Biochemist: The target is a bacterial CRM domain-containing protein: MPLTGKQRRHLRALGHHLEPVVIVGQAGVTEGVIAAIEQALQDHELIKVKINEGPETRQEAAARIAEGAQAELAQLLGRTALVFKKRKKDSKFEKF

The starting nanobody, numbered sequentially, is: EVQLVESGGGLVQPGGSLRLSCAASGRTSSIESMAWYRQAPGKGRELVAGIFKDGSTLYADSVKGRFTISRDNAKNTLYLQMNSLRPEDTAVYYCAALRIDGYDDSPENYESHIYWGQGTLVTVSS

The two are predicted to dock like this:
Amino acid sequence: MPLTGKQRRHLRALGHHLEPVVIVGQAGVTEGVIAAIEQALQDHELIKVKINEGPETRQEAAARIAEGAQAELAQLLGRTALVFKKRKKDSKFEKF
Amino acid sequence: EVQLVESGGGLVQPGGSLRLSCAASGRTSSIESMAWYRQAPGKGRELVAGIFKDGSTLYADSVKGRFTISRDNAKNTLYLQMNSLRPEDTAVYYCAALRIDGYDDSPENYESHIYWGQGTLVTVSS
């Protein structure tokens, strides 16, 4: 089910405290970066990704992250992406 | 709002070919990528192939070399050429479009939205 506006606002509030756990470097959104994001989403469901300057605009990088990890972009603010993917089992976000 | 309409599904024998089409309309200027997904009976929906605004592509390993994603920007139409079809390619195929756009009046606050077509059934069977 797609996230409601209320759910998205809740995720952004939670995300305010997060530190980036994945960094997109000068090579851009590579397969390795996507794999790291997928693992982090499995571990935490909601993560921050820092998008350093590289070959992609911040929107291009965010699109590659969302599509490659099959995740939702709850917020792109400056060069920081708040990325969400609910686990199918044992999710912290089952009823949020 | 983006509307997506798929066509081209059907029954085909193993080794055969099909071409899927997806016509996009509405707010298409903010689409950052389009993709084909598929869902076989009893399985989750999986990415098959995607194409980004700059024309770069990605493919699931299971279809690489057999399927080709493309688009016609003048017609706002996405295609999937499927060759050397196998019974395991049997699924409902969905066109998807990913928009990344502002969620309020602030120019710095973007989010993603994914839009889905109705799906078109592809059956590969003798």

Structural biologist: All structures and binding changes here are computed predictions, not laboratory measurements.

Biochemist: What do E111→F and S112→Y do in the binder's CDR3?

Structural biologist: E111 forms salt bridges with target R8 and R12, while S112 hydrogen-bonds to R8 and the L73 backbone. The mutant ranks far lower and has no reliable pose, perhaps through lost charge pairing, crowding or both. The parent sequence stays unless a mutant beats it.

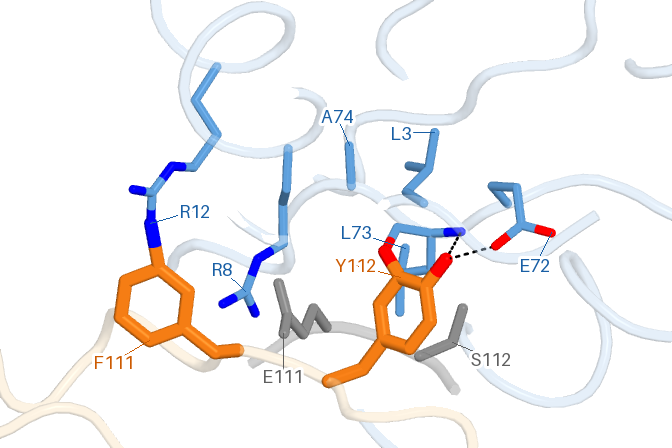
E111→F and S112→Y near target R8, R12 and L73, with old side chains gray, new ones orange and target residues blue. These views use one predicted model apiece and draw its polar contacts as dashes; the text counts only contacts that most of the models share.

Biochemist: And I100→F, also in CDR3?

Structural biologist: I100 rests against target A62, A63 and L73. This change comes out far behind in the prediction. Phenylalanine keeps those partners and adds Q59, but other CDR3 contacts shift, so the ring may disturb this loop.

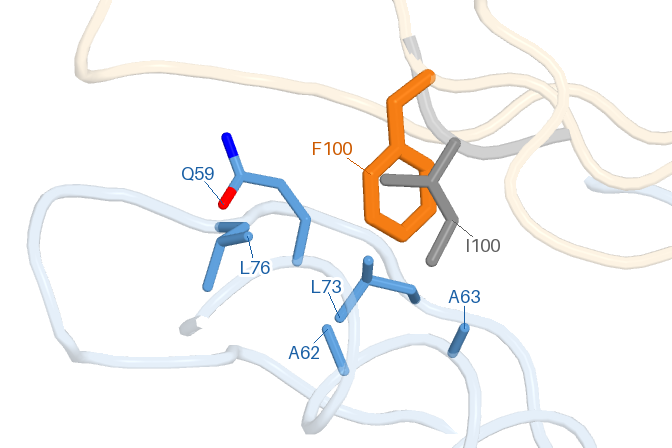
I100→F beside target Q59, A62, A63 and L73.

Biochemist: What about S112→Y alone?

Structural biologist: Serine bonds to the target's strand at L73 through both backbone and side chain. Replacing it is expected to reduce affinity sharply. No dependable pose emerges, suggesting that tyrosine cannot fit this close pairing.

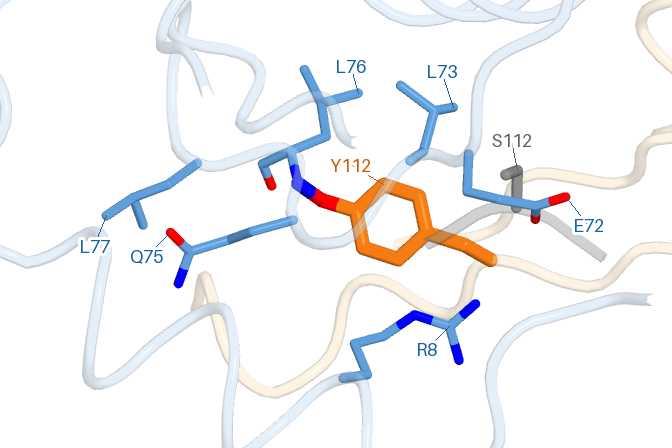
S112→Y near target R8, E72 and L73.

Biochemist: How does I114→R fare, late in CDR3?

Structural biologist: The isoleucine has no consistent partner. Arginine ranks higher and joins the parent sequence. It forms salt bridges with target E67 and E72 and hydrogen bonds to the A66 and A71 backbone, so a long, positive side chain probably suits this acidic patch.

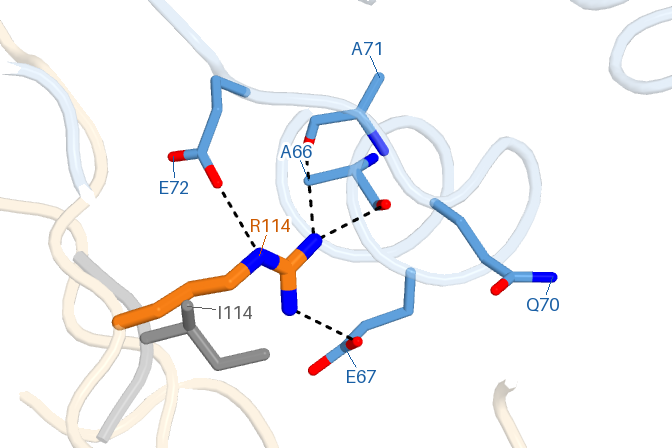
I114→R among target A66, E67, A71 and E72.

Biochemist: Suppose L58→K in CDR2 accompanies L98→Y in CDR3?

Structural biologist: L58 grazes target E67 and G68, and L98 lies against A63 and E67. The pair scores far below the parent sequence. Lysine stays peripheral, tyrosine meets A63 and A66, and neighboring binder residues lose packing. Crowding is plausible, though neither change is isolated.

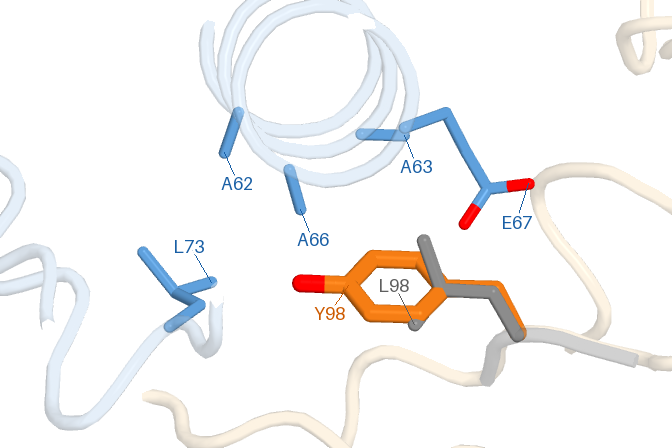
L98→Y near target A63, A66 and E67.

Biochemist: What happens with D54→N in CDR2?

Structural biologist: D54 makes a salt bridge with target R64. The change is expected to enhance affinity and is kept. Asparagine gives up that bridge and contacts target E60, while the backbone of binder T57 bonds to R64. A neutral amide may sit more comfortably beside acidic E60.

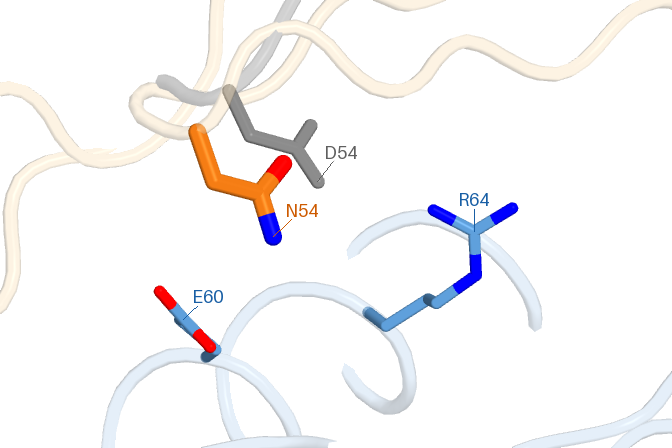
D54→N with target E60 and R64.

Biochemist: And reversing a binder charge with E111→R?

Structural biologist: The glutamate pairs with target R8 and R12. Reversal is predicted to be harmful. Arginine finds no lasting contact, presumably because those positive helix residues repel it.

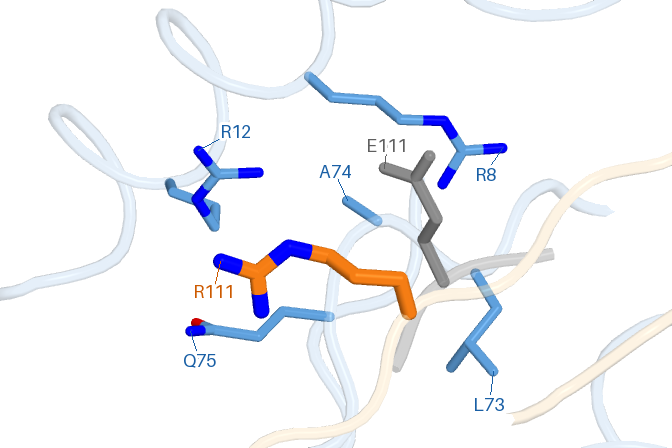
E111→R near target R8 and R12.

Biochemist: How about I100→W with Y110→H in CDR3?

Structural biologist: I100 touches target A62, A63 and L73, and Y110 touches R58, Q59 and L76. This mutant ranks lower. Tryptophan adds L76; histidine keeps the backbone pairing with L76 and bonds to R58, but loses tyrosine's packing and its Q59 hydrogen bond. Either change could be responsible.

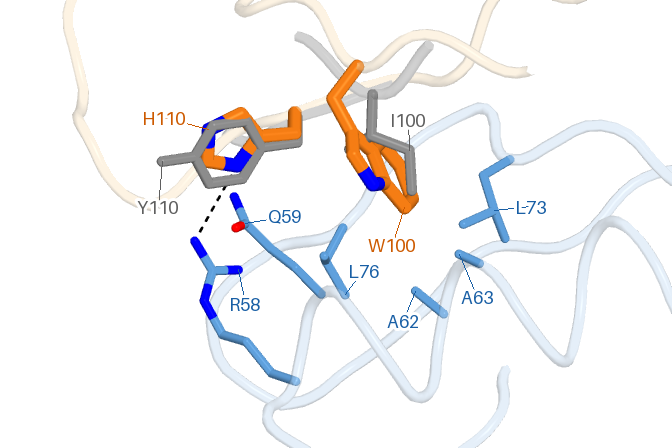
I100→W and Y110→H around target R58, Q59, L73 and L76.

Biochemist: Does H113→K in CDR3 matter?

Structural biologist: H113 only brushes target R8. Lysine comes out behind in the prediction. Its own contact is equally faint and does not explain the result, though contacts elsewhere disappear, including binder K64's salt bridge to target E31.

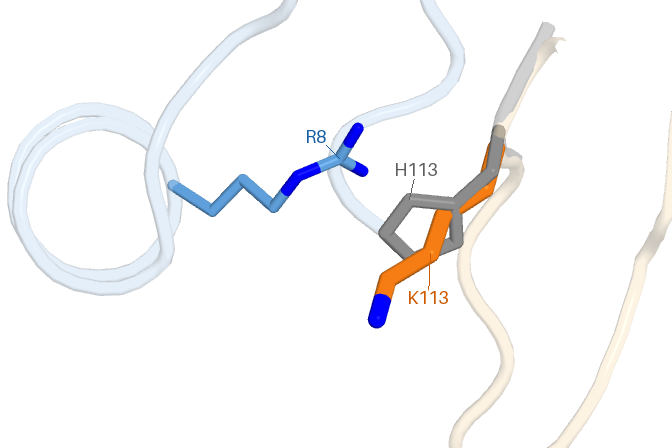
H113→K beside target R8.

Biochemist: What if I100→F comes with P107→G in the same loop?

Structural biologist: I100 still sits on target A62, A63 and L73, while P107 skims R58. The mutant scores above the parent sequence, and both changes carry forward. Phenylalanine adds Q59, and glycine has no regular partner. A more flexible loop might accommodate the ring, but binder positions 54 and 114 also differ from the earlier I100→F mutant, so glycine's role is uncertain.

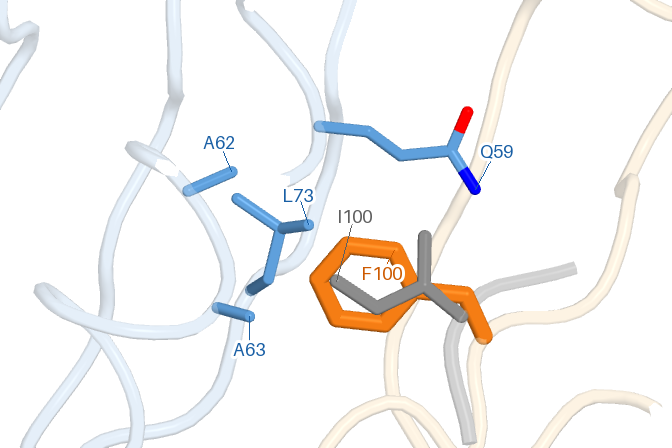
I100→F against target Q59, A62, A63 and L73.

Biochemist: Where does the binder's S112→E land?

Structural biologist: S112 bonds to target R8 and L73. Glutamate ranks far lower. It retains one hydrogen bond to L73 but loses the backbone pairing and approaches target E72. Repulsion may contribute, and together with tyrosine this suggests that the site needs something small.

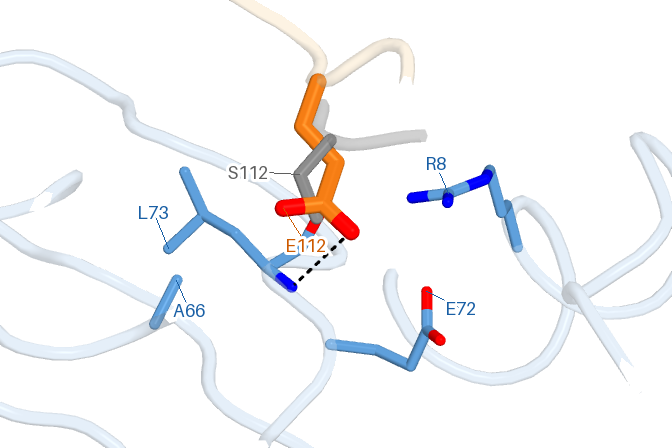
S112→E near target R8, E72 and L73.

Biochemist: And Y103→D in CDR3?

Structural biologist: Y103 leans on target R12 and Q75 and hydrogen-bonds to the latter. The change is expected to reduce affinity. Aspartate holds neither, probably being too short despite a charge that complements R12.

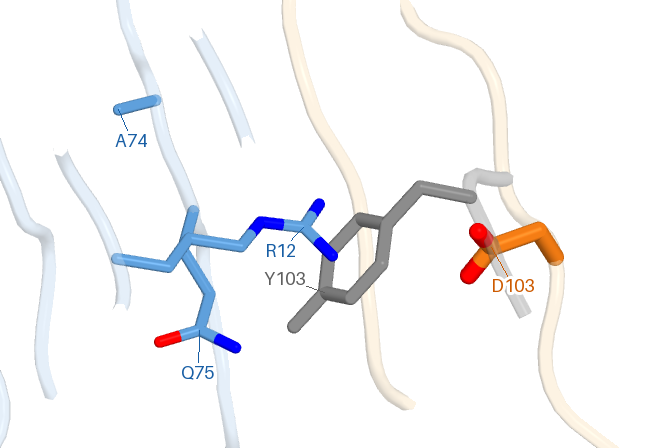
Y103→D with target R12 and Q75.

Biochemist: What follows from F52→L plus T57→S in CDR2?

Structural biologist: F52 covers A63, R64 and E67 on the target's helix, and T57's backbone bonds to R64. They come out far behind in the prediction. The nanobody adopts another pose, with leucine on target H10, A13 and L14 and serine just reaching K92. Losing the ring may unseat it, although the changes are not separated.

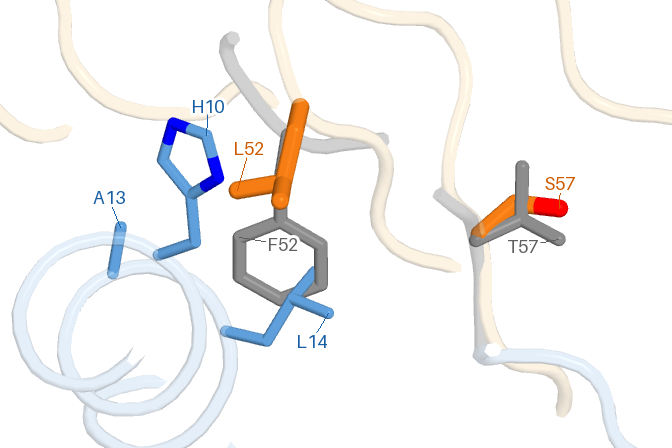
F52→L and T57→S, with the old binder overlaid on the new pose, near target H10, A13 and L14.

Biochemist: Take the binder's L58→E with Y103→R.

Structural biologist: L58 lightly touches target R64 and G68, while Y103 engages R12 and Q75. The combination scores far below the parent sequence. Glutamate grazes target E67, and arginine loses Q75 and lies against R12. Like charges could be unfavorable at either site.

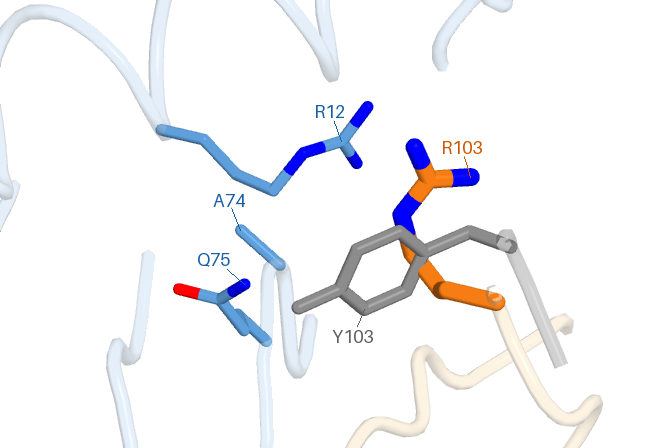
Y103→R beside target R12 and Q75.

Biochemist: What does A35→Y do in CDR1?

Structural biologist: Alanine nestles against target E67. Tyrosine is predicted to be very harmful. It still touches E67, but binder E32 and S33 lose their hydrogen bonds as others form, suggesting that its bulk shifts the interface.

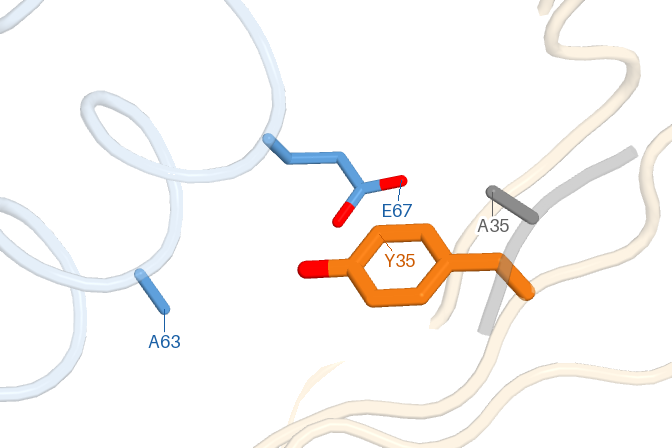
A35→Y near target A63 and E67.

Biochemist: And the binder's Y103→P?

Structural biologist: That removes the ring lying on target R12 and Q75, and the mutant ranks lower. Proline makes no persistent contact. Every replacement here loses Q75, which points to tyrosine's reach and hydrogen bonding as useful.

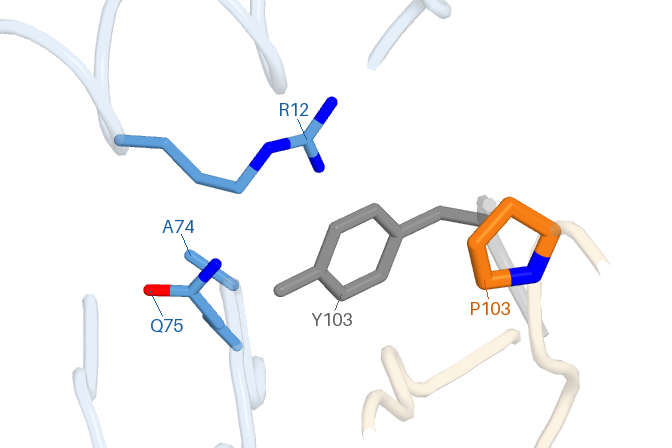
Y103→P near target R12 and Q75.

Biochemist: How does N109→S in CDR3 compare?

Structural biologist: N109 scarcely reaches target L76, L77 and G78. The change is predicted to be harmless, ranking about level, and is not kept. Serine is similarly marginal, so little seems to depend on this side chain.

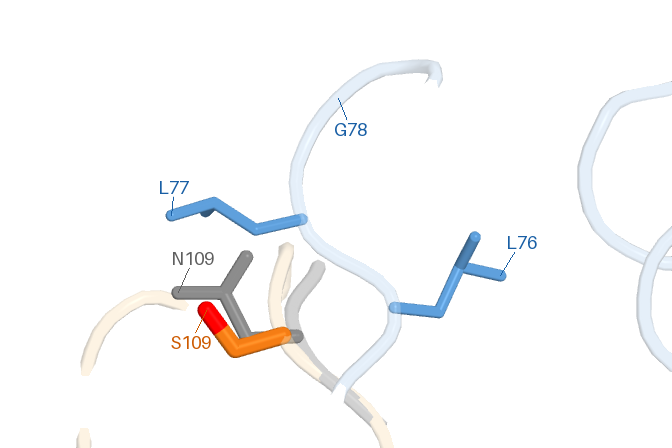
N109→S beside target L76, L77 and G78.

Biochemist: What about F52→W with N54→H in CDR2?

Structural biologist: F52 contacts target A63, R64 and E67, and N54 contacts E60. Together the changes are expected to reduce affinity greatly. Tryptophan loses A63 and histidine has no stable partner. Either larger side chain might fit the helix poorly.

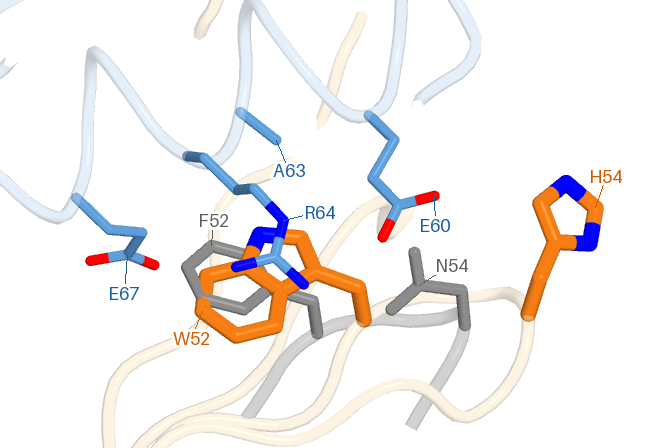
F52→W and N54→H along target E60, A63, R64 and E67.

Biochemist: And S33→G in CDR1?

Structural biologist: S33 hydrogen-bonds to target E67. The mutant scores about the same as the parent sequence, which stays. Glycine loses the bond, but binder Y37 and L47 settle against E67, possibly compensating.

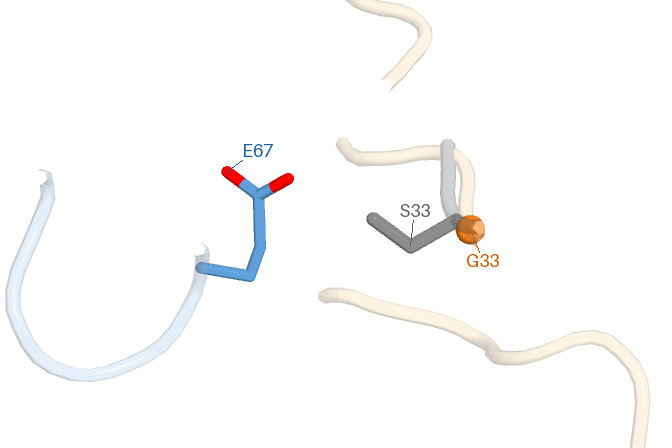
S33→G beside target E67.

Biochemist: Which design ranks highest overall?

Structural biologist: The one carrying D54→N, I100→F, P107→G and I114→R, far ahead of the start in the prediction and with a confidently modelled interface: EVQLVESGGGLVQPGGSLRLSCAASGRTSSIESMAWYRQAPGKGRELVAGIFKNGSTLYADSVKGRFTISRDNAKNTLYLQMNSLRPEDTAVYYCAALRFDGYDDSGENYESHRYWGQGTLVTVSS

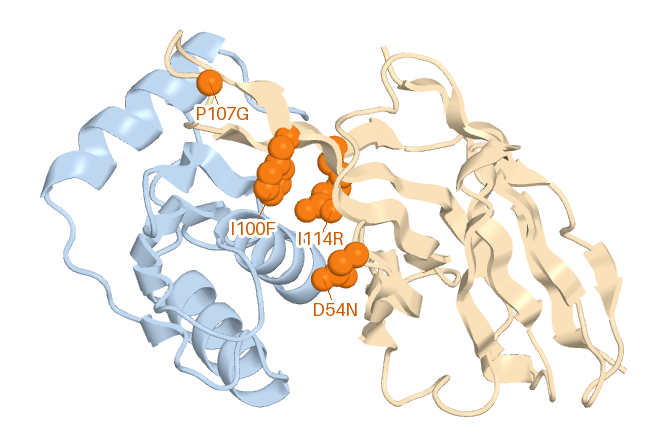
The final complex, with the target pale blue, the binder pale orange and side chains that differ from the start as orange spheres.

Biochemist: So what does this target want from a binder?

Structural biologist: The predictions favor a CDR3 that pairs backbone to backbone with the target's strand, through Y110 at target L76 and a small serine at 112 against L73. They also favor matched charges, with binder E111 facing target R8 and R12, and binder R114 by acidic E67. Aromatic binder residues supply packing: F52 on the helix, Y103 on target R12 and Q75, and F100, which comes out ahead only in the later mutant containing G107. At binder position 54, neutral asparagine is preferred to aspartate.

They disfavor bulk at binder positions 35 and 112, arginine at 111, and replacing Y103, and both paired changes involving F52 fall far behind. Binder positions 33 and 109 appear to tolerate smaller residues.